A phenylalanine in a loop of the target, a TonB-dependent receptor from Maribacter, touches more of the starting binder's residues than anything else in the site. The binder is a nanobody, with three variable loops (CDR1 to CDR3) on a supporting framework. Every structure here, and every gain, loss or tie, is computed rather than measured.

Target sequence, possibly one domain of the receptor: MKQLLFVFLFVVFYNVSAQSNGVLSGKVLDAEIYNEPLLMASLSLKGTPWKAQTNFNGNFEITEVTPGRYTLQISFLGYETVEVPVEIKDGERLDVLQSLKAKSLPTLPASVVSAKEDYATDSQISGFKK

Starting nanobody: QVQLVETGGGSVQAGDSLTLSCAASERIDSFNVIGWYRQVPGKEREPVAALVRARDSTNYADSVEGRFTISRDNAKNTMYLRMSSLKPEDTAVYYCAALQRINPDYYDEYWGQGTQVTVSS

This is the structural model for those sequences.
Amino acid sequence: MKQLLFVFLFVVFYNVSAQSNGVLSGKVLDAEIYNEPLLMASLSLKGTPWKAQTNFNGNFEITEVTPGRYTLQISFLGYETVEVPVEIKDGERLDVLQSLKAKSLPTLPASVVSAKEDYATDSQISGFKK
Amino acid sequence: QVQLVETGGGSVQAGDSLTLSCAASERIDSFNVIGWYRQVPGKEREPVAALVRARDSTNYADSVEGRFTISRDNAKNTMYLRMSSLKPEDTAVYYCAALQRINPDYYDEYWGQGTQVTVSS
Repeated sequence: MKQLLFVFLFVVFYNVSAQSNGVLSGKVLDAEIYNEPLLMASLSLKGTPWKAQTNFNGNFEITEVTPGRYTLQISFLGYETVEVPVEIKDGERLDVLQSLKAKSLPTLPASVVSAKEDYATDSQISGFKK
Repeated sequence: QVQLVETGGGSVQAGDSLTLSCAASERIDSFNVIGWYRQVPGKEREPVAALVRARDSTNYADSVEGRFTISRDNAKNTMYLRMSSLKPEDTAVYYCAALQRINPDYYDEYWGQGTQVTVSS
């Protein structure tokens, strides 16, 4: 009776064998420009060697990811970093869609922001902008 | 139909410089995005450098930042990629590529035929 129990426990530990890697893919958008694709944004699973960059369409793919829970970090110079909790299941393709916003500039000193009127035409050199 | 034609590929030694050209049938600044991909045989194409109209900016892949410079000459409808401090891992077929927005949800994609760059140790 006790020896059969040890054999069952030993067999249970050795039956974890079939695991296939997953794929994490998706798209990154630029919230500052009407959610147009944000190309060459950096993606990483924190604490791992898995990384990617977005292509011209804002798309990315991270392949050969072992099943598990990760934090997907998405970054671009001058933009707020986004962290997304993700779970990759056995053989899963998981898709994400994220929009990044530009970082806020530091508040200027009051003496710099006083009474200098910059109406909209200061930034407009011609009538054909964007 | 938009056409993109690459020239300037060749064989060089590690540490050398090389400049690629992409002649376009339209103005370079008429595309939402125009730039360069590269492909090592047996791998997927990867983006290298781009001109992004909406940001009025240049963007680079991490692997080439500080070594490659993208530029344009609008009078010639030509875009350039100046590649300096070349490494053997820069060996690839380089493609000029462009996106042009058709509507809010759709871009046309245009590709050149590619030009081989080979960097020997």

Numbering runs sequentially along each chain and follows no antibody scheme. That phenylalanine, target Phe56, meets binder Val33, Tyr37, Pro47, Ala50 and Leu99. Nearby, target Leu39 offers more nonpolar surface, while target Asp30 and Glu36 form salt bridges with binder Arg55 and Arg101, respectively. Every mutation is made in the binder, and the starting nanobody is the first running best.

## Round 1: positions 52 and 99

Problem: Does changing valine 52 to serine and leucine 99 to arginine give better or worse binding than the running best?

Solution: Far worse; predicted binding drops sharply. In the running best, Val52 in CDR2 rests on target Leu39, and Leu99 in CDR3 lies against target Phe56 and Asn57. The variant cannot be placed reliably on the target. Trading nonpolar contacts for a hydroxyl and a charge may be costly, but neither mutation can be blamed alone.

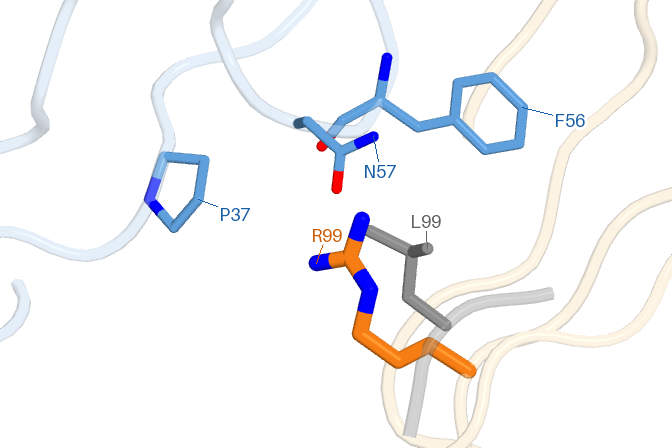
Leucine 99 to arginine is overlaid on the earlier pose, with the old side chain gray, the new one orange and target Pro37, Phe56 and Asn57 blue. These views use one predicted model apiece and draw its polar contacts as dashes; the text goes by what most predictions agree on, which may be fewer bonds.

## Round 2: positions 101 and 109

Problem: What is the net effect of changing arginine 101 to tyrosine and glutamate 109 to leucine?

Solution: A large net loss in predicted binding. In CDR3, Arg101 pairs with target Glu36 and Glu109 hydrogen-bonds to target Asn57. Tyrosine lacks the charge for the first link, and leucine's side chain cannot make the second. No dependable complex emerges, and either mutation could be responsible.

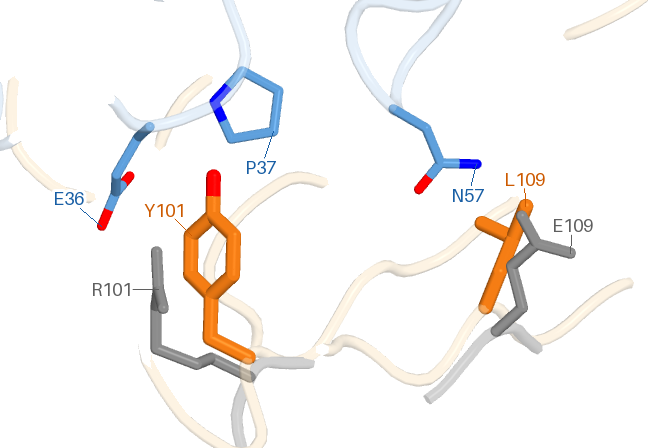
Arginine 101 to tyrosine and glutamate 109 to leucine are overlaid on the earlier pose beside target Glu36, Pro37 and Asn57.

## Round 3: positions 59 and 101

Problem: Is there any binding penalty from asparagine 59 to phenylalanine with arginine 101 to glutamine?

Solution: Yes, a heavy predicted penalty. Asn59 in CDR2 sits against target Leu39 and Met40, where a rigid ring may not fit, and Gln101 lacks the charge for a salt bridge to target Glu36. The variant's placement is uncertain, and the two effects cannot be separated.

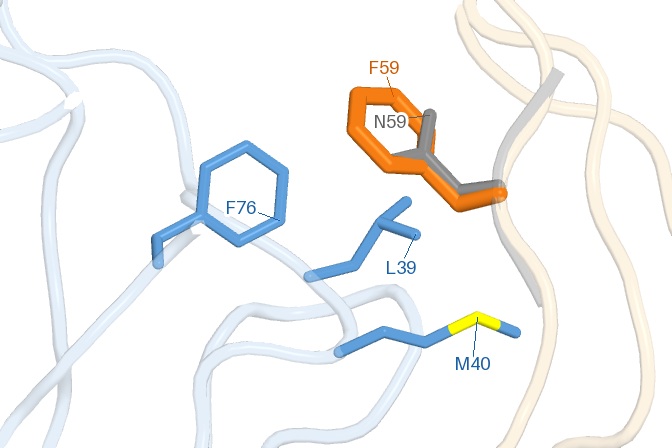
Asparagine 59 to phenylalanine is overlaid on the earlier pose beside target Leu39, Met40 and Phe76.

## Round 4: position 50

Problem: Does alanine 50 to leucine damage the interface?

Solution: Yes, binding is expected to suffer badly. Ala50 in CDR2 tucks its methyl group against target Leu39 and Phe56. Leucine is also nonpolar, yet yields no convincing bound arrangement, which suggests that the space is too small for it.

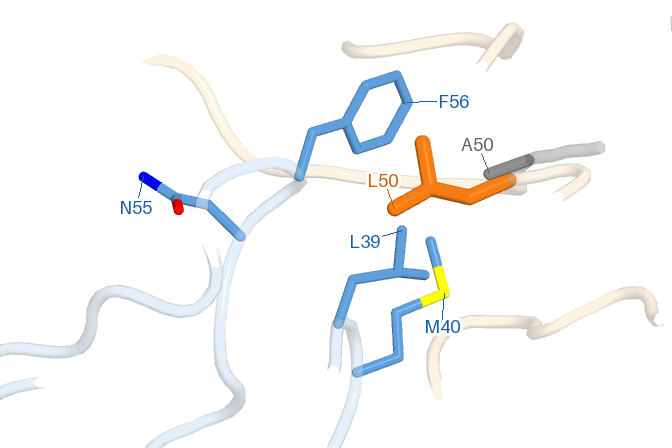
Alanine 50 to leucine is overlaid on the earlier pose among target Leu39, Met40, Asn55 and Phe56.

## Round 5: position 54

Problem: Is alanine 54 to glycine affinity-enhancing, affinity-reducing or affinity-neutral?

Solution: Affinity-neutral, as modelled. Ala54 in CDR2 leans on target Ile33, whereas glycine only grazes target Phe128. The methyl contact seems to be worth little in this design. The starting nanobody remains the running best.

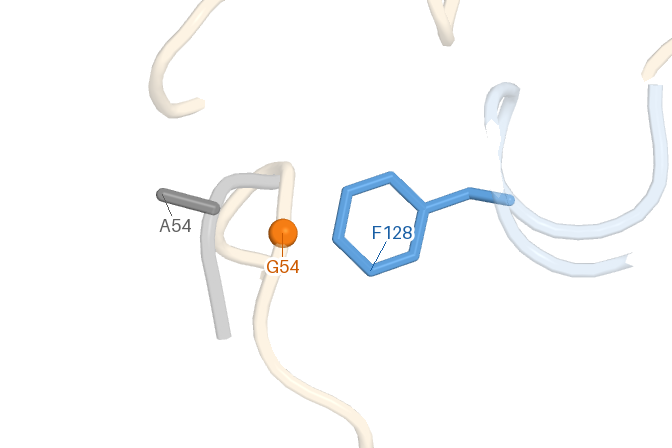
Alanine 54 to glycine appears near target Phe128, with the old binder overlaid on the new pose.

## Round 6: positions 99 and 101

Problem: Would leucine 99 to threonine with arginine 101 to glycine hurt the binder's grip?

Solution: No, the pair is predicted to help. In CDR3, Thr99 keeps contact with target Phe56 but not Asn57, and Gly101 gives up the salt bridge to target Glu36 without finding a steady partner. Binder Pro47 and Ala50 lose contact with target Asn55 and Leu39, respectively, and binder Asp62 loses a backbone hydrogen bond to target Gln53.

These losses do not explain the gain, though smaller residues might let the loop settle more comfortably. Both mutations enter the running best, with neither credited alone.

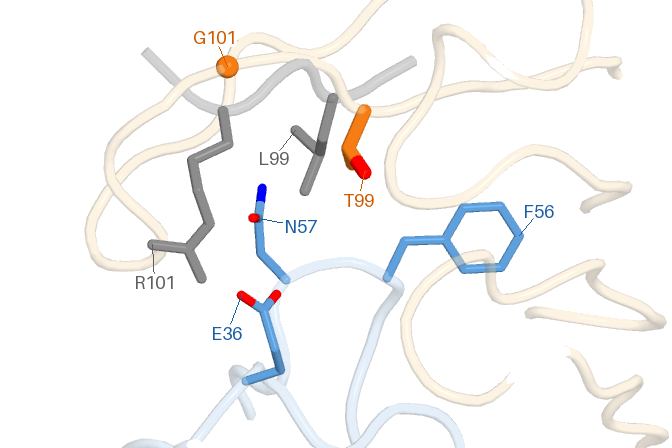
Leucine 99 to threonine and arginine 101 to glycine appear with target Glu36, Phe56 and Asn57.

## Round 7: position 59

Problem: Suppose you are considering ordering the asparagine 59 to glutamine variant. Does it bind better or worse than the running best?

Solution: Better; predicted binding improves. In the running best, Asn59 hydrogen-bonds to the backbone of target Leu39 and touches Leu39 and Met40. Glutamine keeps both links to Leu39 and meets target Phe76 in place of Met40. Its extra methylene plausibly adds reach while preserving the amide. Gln59 is carried forward.

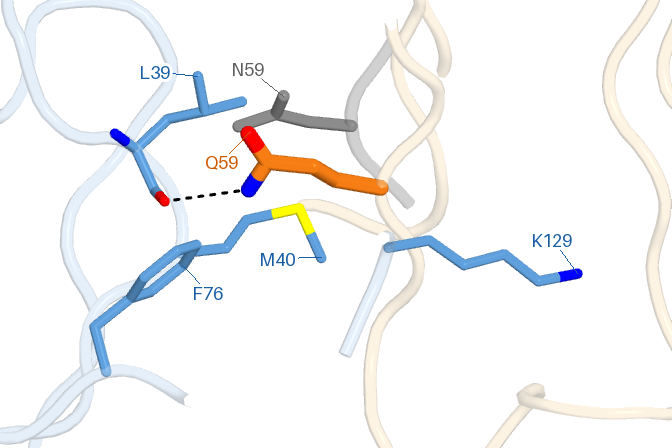
Asparagine 59 to glutamine appears with target Leu39, Met40, Phe76 and Lys129.

## Round 8: position 55

Problem: What is the net effect of arginine 55 to asparagine?

Solution: A large net loss in computed binding. Arg55 in CDR2 forms a salt bridge with target Asp30, lies against target Ile33 and Phe76, and hydrogen-bonds to target Tyr79. Short, neutral asparagine probably cannot span these partners, and the variant finds no reliable position on the target.

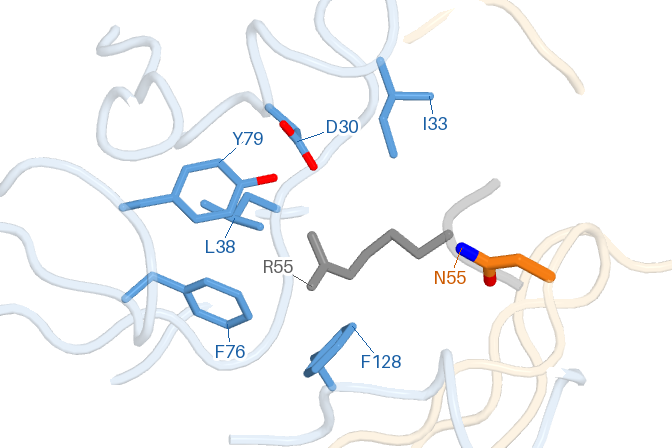
Arginine 55 to asparagine is overlaid on the earlier pose near target Asp30, Ile33, Phe76 and Tyr79.

## Round 9: position 55

Problem: Is there any penalty from arginine 55 to methionine?

Solution: Yes, a predicted penalty. Methionine retains only the contact with target Ile33, and binder Gln59 loses its hydrogen bond to target Leu39 and its contact with Phe76. The drop is milder than with asparagine, suggesting that length helps but cannot replace arginine's charged tip.

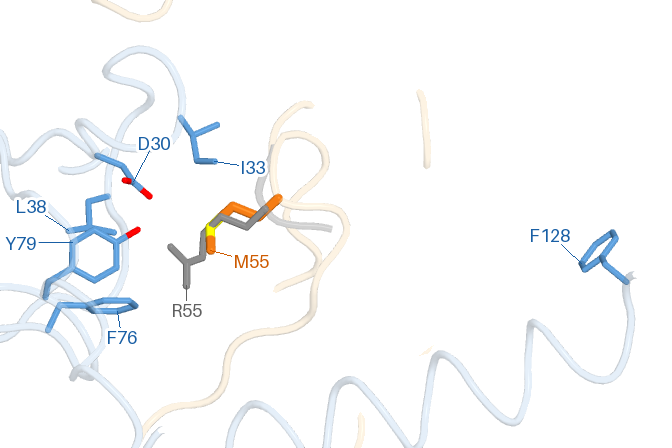
Arginine 55 to methionine appears near target Asp30, Ile33, Phe76 and Tyr79.

## Round 10: positions 54 and 107

Problem: Does alanine 54 to glycine with tyrosine 107 to phenylalanine damage the interface?

Solution: Yes, modelled binding suffers greatly. Ala54 now rests on target Glu36, and glycine merely brushes it and Ile33. In CDR3, Phe107 keeps the contact with target Pro37 and the backbone hydrogen bond to Asn57, but lacks the hydroxyl that bonds to Glu36. Binder Gln59 also loses its hold on target Leu39.

Round 5 casts suspicion on the missing hydroxyl, but Ala54 has a different partner there, so the cause remains unsettled.

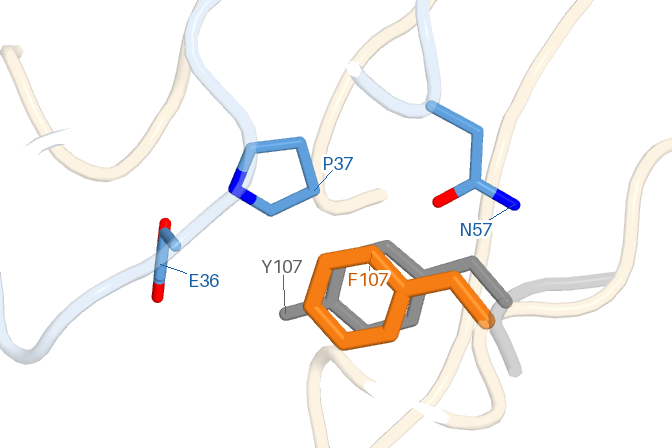
Tyrosine 107 to phenylalanine appears with target Glu36, Pro37 and Asn57.

## Round 11: position 54

Problem: How would you categorise alanine 54 to glutamate: affinity-enhancing, affinity-reducing or affinity-neutral?

Solution: Affinity-reducing, by prediction. Both the old and new side chains touch target Glu36. The mutation therefore brings two negative charges together, and repulsion is a likely cost.

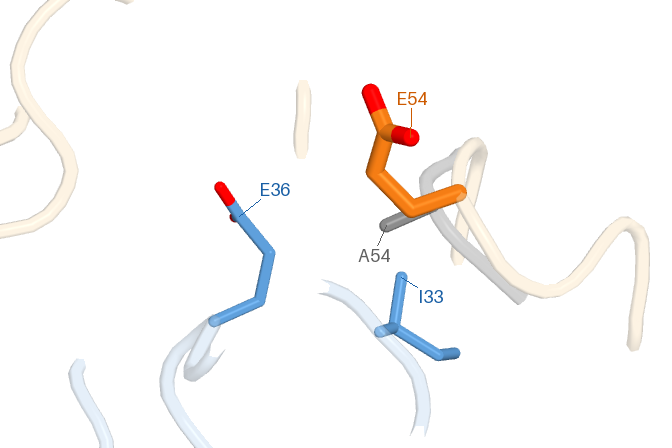
Alanine 54 to glutamate appears beside target Ile33 and Glu36.

## Round 12: positions 33 and 109

Problem: Would valine 33 to methionine with glutamate 109 to tyrosine hurt binding?

Solution: Yes, it is predicted to hurt severely. Val33 in CDR1 fits against target Leu39 and Phe56, where methionine may be too long. Tyrosine may also disrupt the hydrogen bond from binder position 109 to target Asn57. With two mutations and no trustworthy structure, both ideas are tentative.

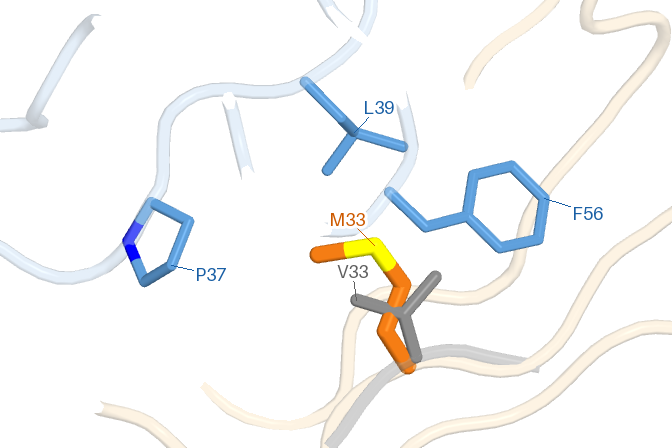
Valine 33 to methionine is overlaid on the earlier pose beside target Pro37, Leu39 and Phe56.

## Round 13: position 34

Problem: Does the isoleucine 34 to methionine variant bind better or worse than the running best?

Solution: Neither; predicted binding is about the same. Either residue at this CDR1 position only skims target Phe56. A backbone hydrogen bond between binder Asp105 and target Lys27 disappears at no evident cost. The running best keeps Ile34.

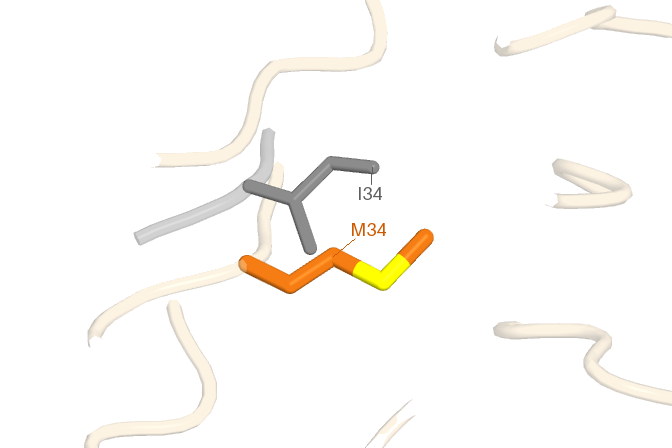
Isoleucine 34 to methionine is shown with no target residue near enough to draw.

## Round 14: position 50

Problem: What is the net effect of alanine 50 to isoleucine?

Solution: A large net loss in predicted binding. Binder Ala50 sits against target Phe56, and the bulkier, branched replacement leaves no credible complex. Together with leucine in round 4, this points to a tight size limit.

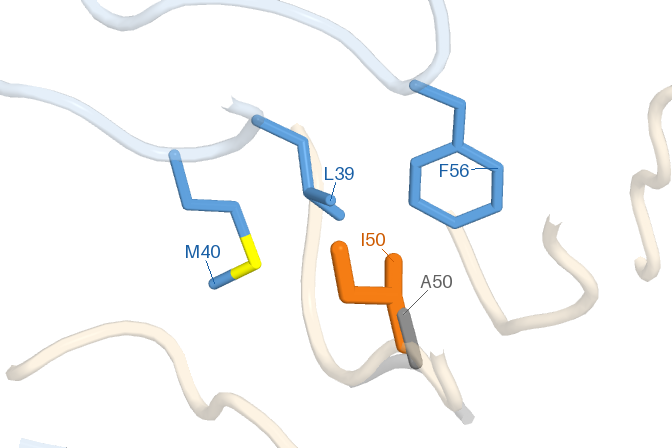
Alanine 50 to isoleucine is overlaid on the earlier pose among target Leu39, Met40 and Phe56.

## Round 15: position 107

Problem: Is there any binding penalty from tyrosine 107 to histidine?

Solution: Yes, a computed penalty. Histidine preserves the backbone hydrogen bond to target Asn57 but loses the bond to Glu36 and the contact with Pro37. The smaller ring probably lacks tyrosine's reach. As in round 10, losing the Glu36 bond accompanies a decline.

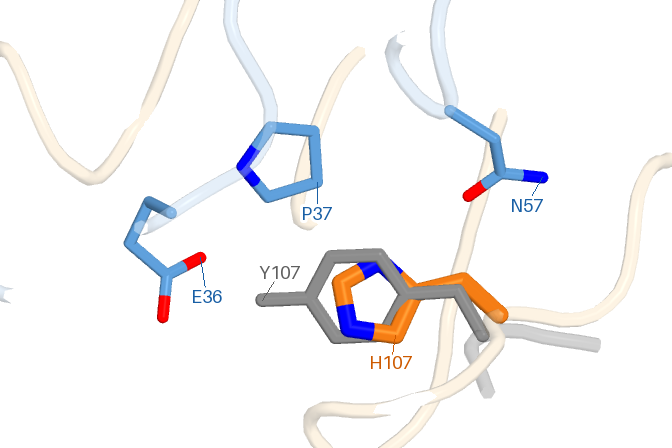
Tyrosine 107 to histidine appears with target Glu36, Pro37 and Asn57.

## Round 16: position 52

Problem: Does valine 52 to aspartate damage the interface?

Solution: No, it is expected to benefit binding. Aspartate touches target Leu39 as valine does, and the contact changes lie elsewhere. Binder Arg55 gains a hydrogen bond to the backbone of target Pro37 and contact with Leu38, while binder Asp62 regains its backbone bond to target Gln53. In exchange, binder Gln59 and Asp105 lose their hydrogen bonds to target Leu39 and Lys27, respectively, and binder Thr99 leaves target Phe56.

The new carboxylate may help by repositioning CDR2 and its arginine. Asp52 joins the running best.

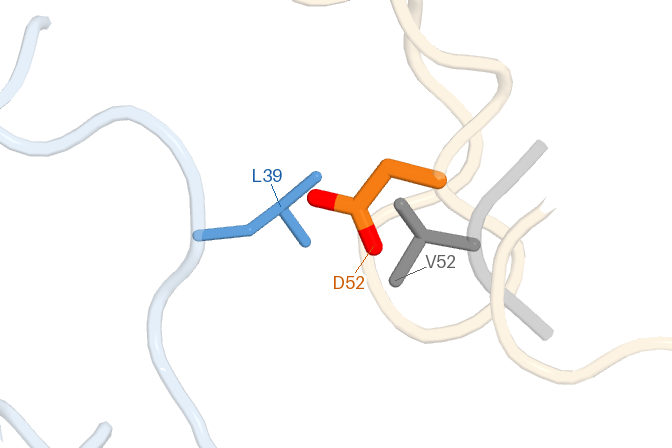
Valine 52 to aspartate appears beside target Leu39.

## Round 17: position 34

Problem: Is isoleucine 34 to glutamate affinity-enhancing, affinity-reducing or affinity-neutral?

Solution: Affinity-reducing, as modelled. Both residues scarcely reach target Phe56, so the contacts offer no explanation. Since methionine is tolerated, this position may need a nonpolar side chain to support the nanobody's own fold. Ile34 stays.

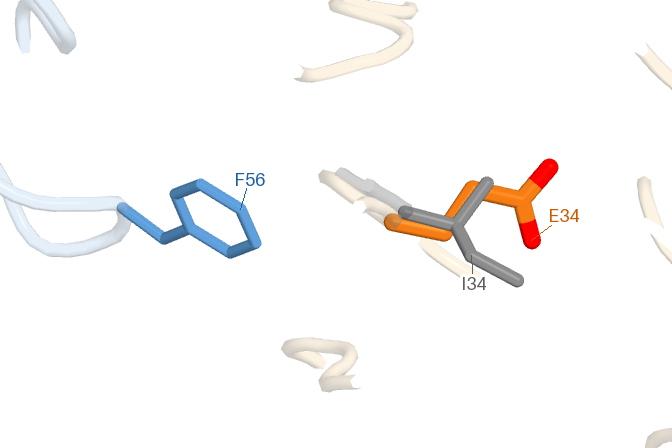
Isoleucine 34 to glutamate appears with target Phe56.

## What this target wants

The overall best design: QVQLVETGGGSVQAGDSLTLSCAASERIDSFNVIGWYRQVPGKEREPVAALDRARDSTQYADSVEGRFTISRDNAKNTMYLRMSSLKPEDTAVYYCAATQGINPDYYDEYWGQGTQVTVSS

It carries valine 52 to aspartate, asparagine 59 to glutamine, leucine 99 to threonine and arginine 101 to glycine. Its predicted binding is far better than the starting nanobody's, and its interface is modelled with confidence.

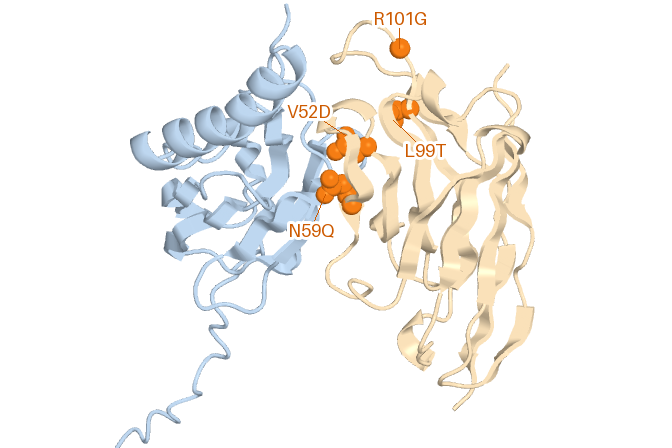
The final complex shows the target in pale blue and the binder in pale orange, with side chains that differ from the start as orange spheres.

The predictions favor a close fit around target Phe56, supplied by binder Val33, Tyr37, Pro47, Ala50 and Ala97, with Tyr37 also hydrogen-bonding to its backbone. In CDR2, they favor arginine at 55 to pair with target Asp30, aspartate at 52 beside target Leu39, and glutamine's long amide at 59 against target Leu39, Met40 and Phe76. In CDR3, they favor tyrosine at 107 to engage target Glu36 and Pro37, and the small Thr99 and Gly101 as a pair. Binder Glu109 hydrogen-bonds to target Asn57 and, like Val33, seems worth keeping, although neither is mutated alone.

On the binder, the predictions argue against bulk at 50, negative charge at 34 or 54, a neutral residue at 55, and giving up the tyrosine at 107.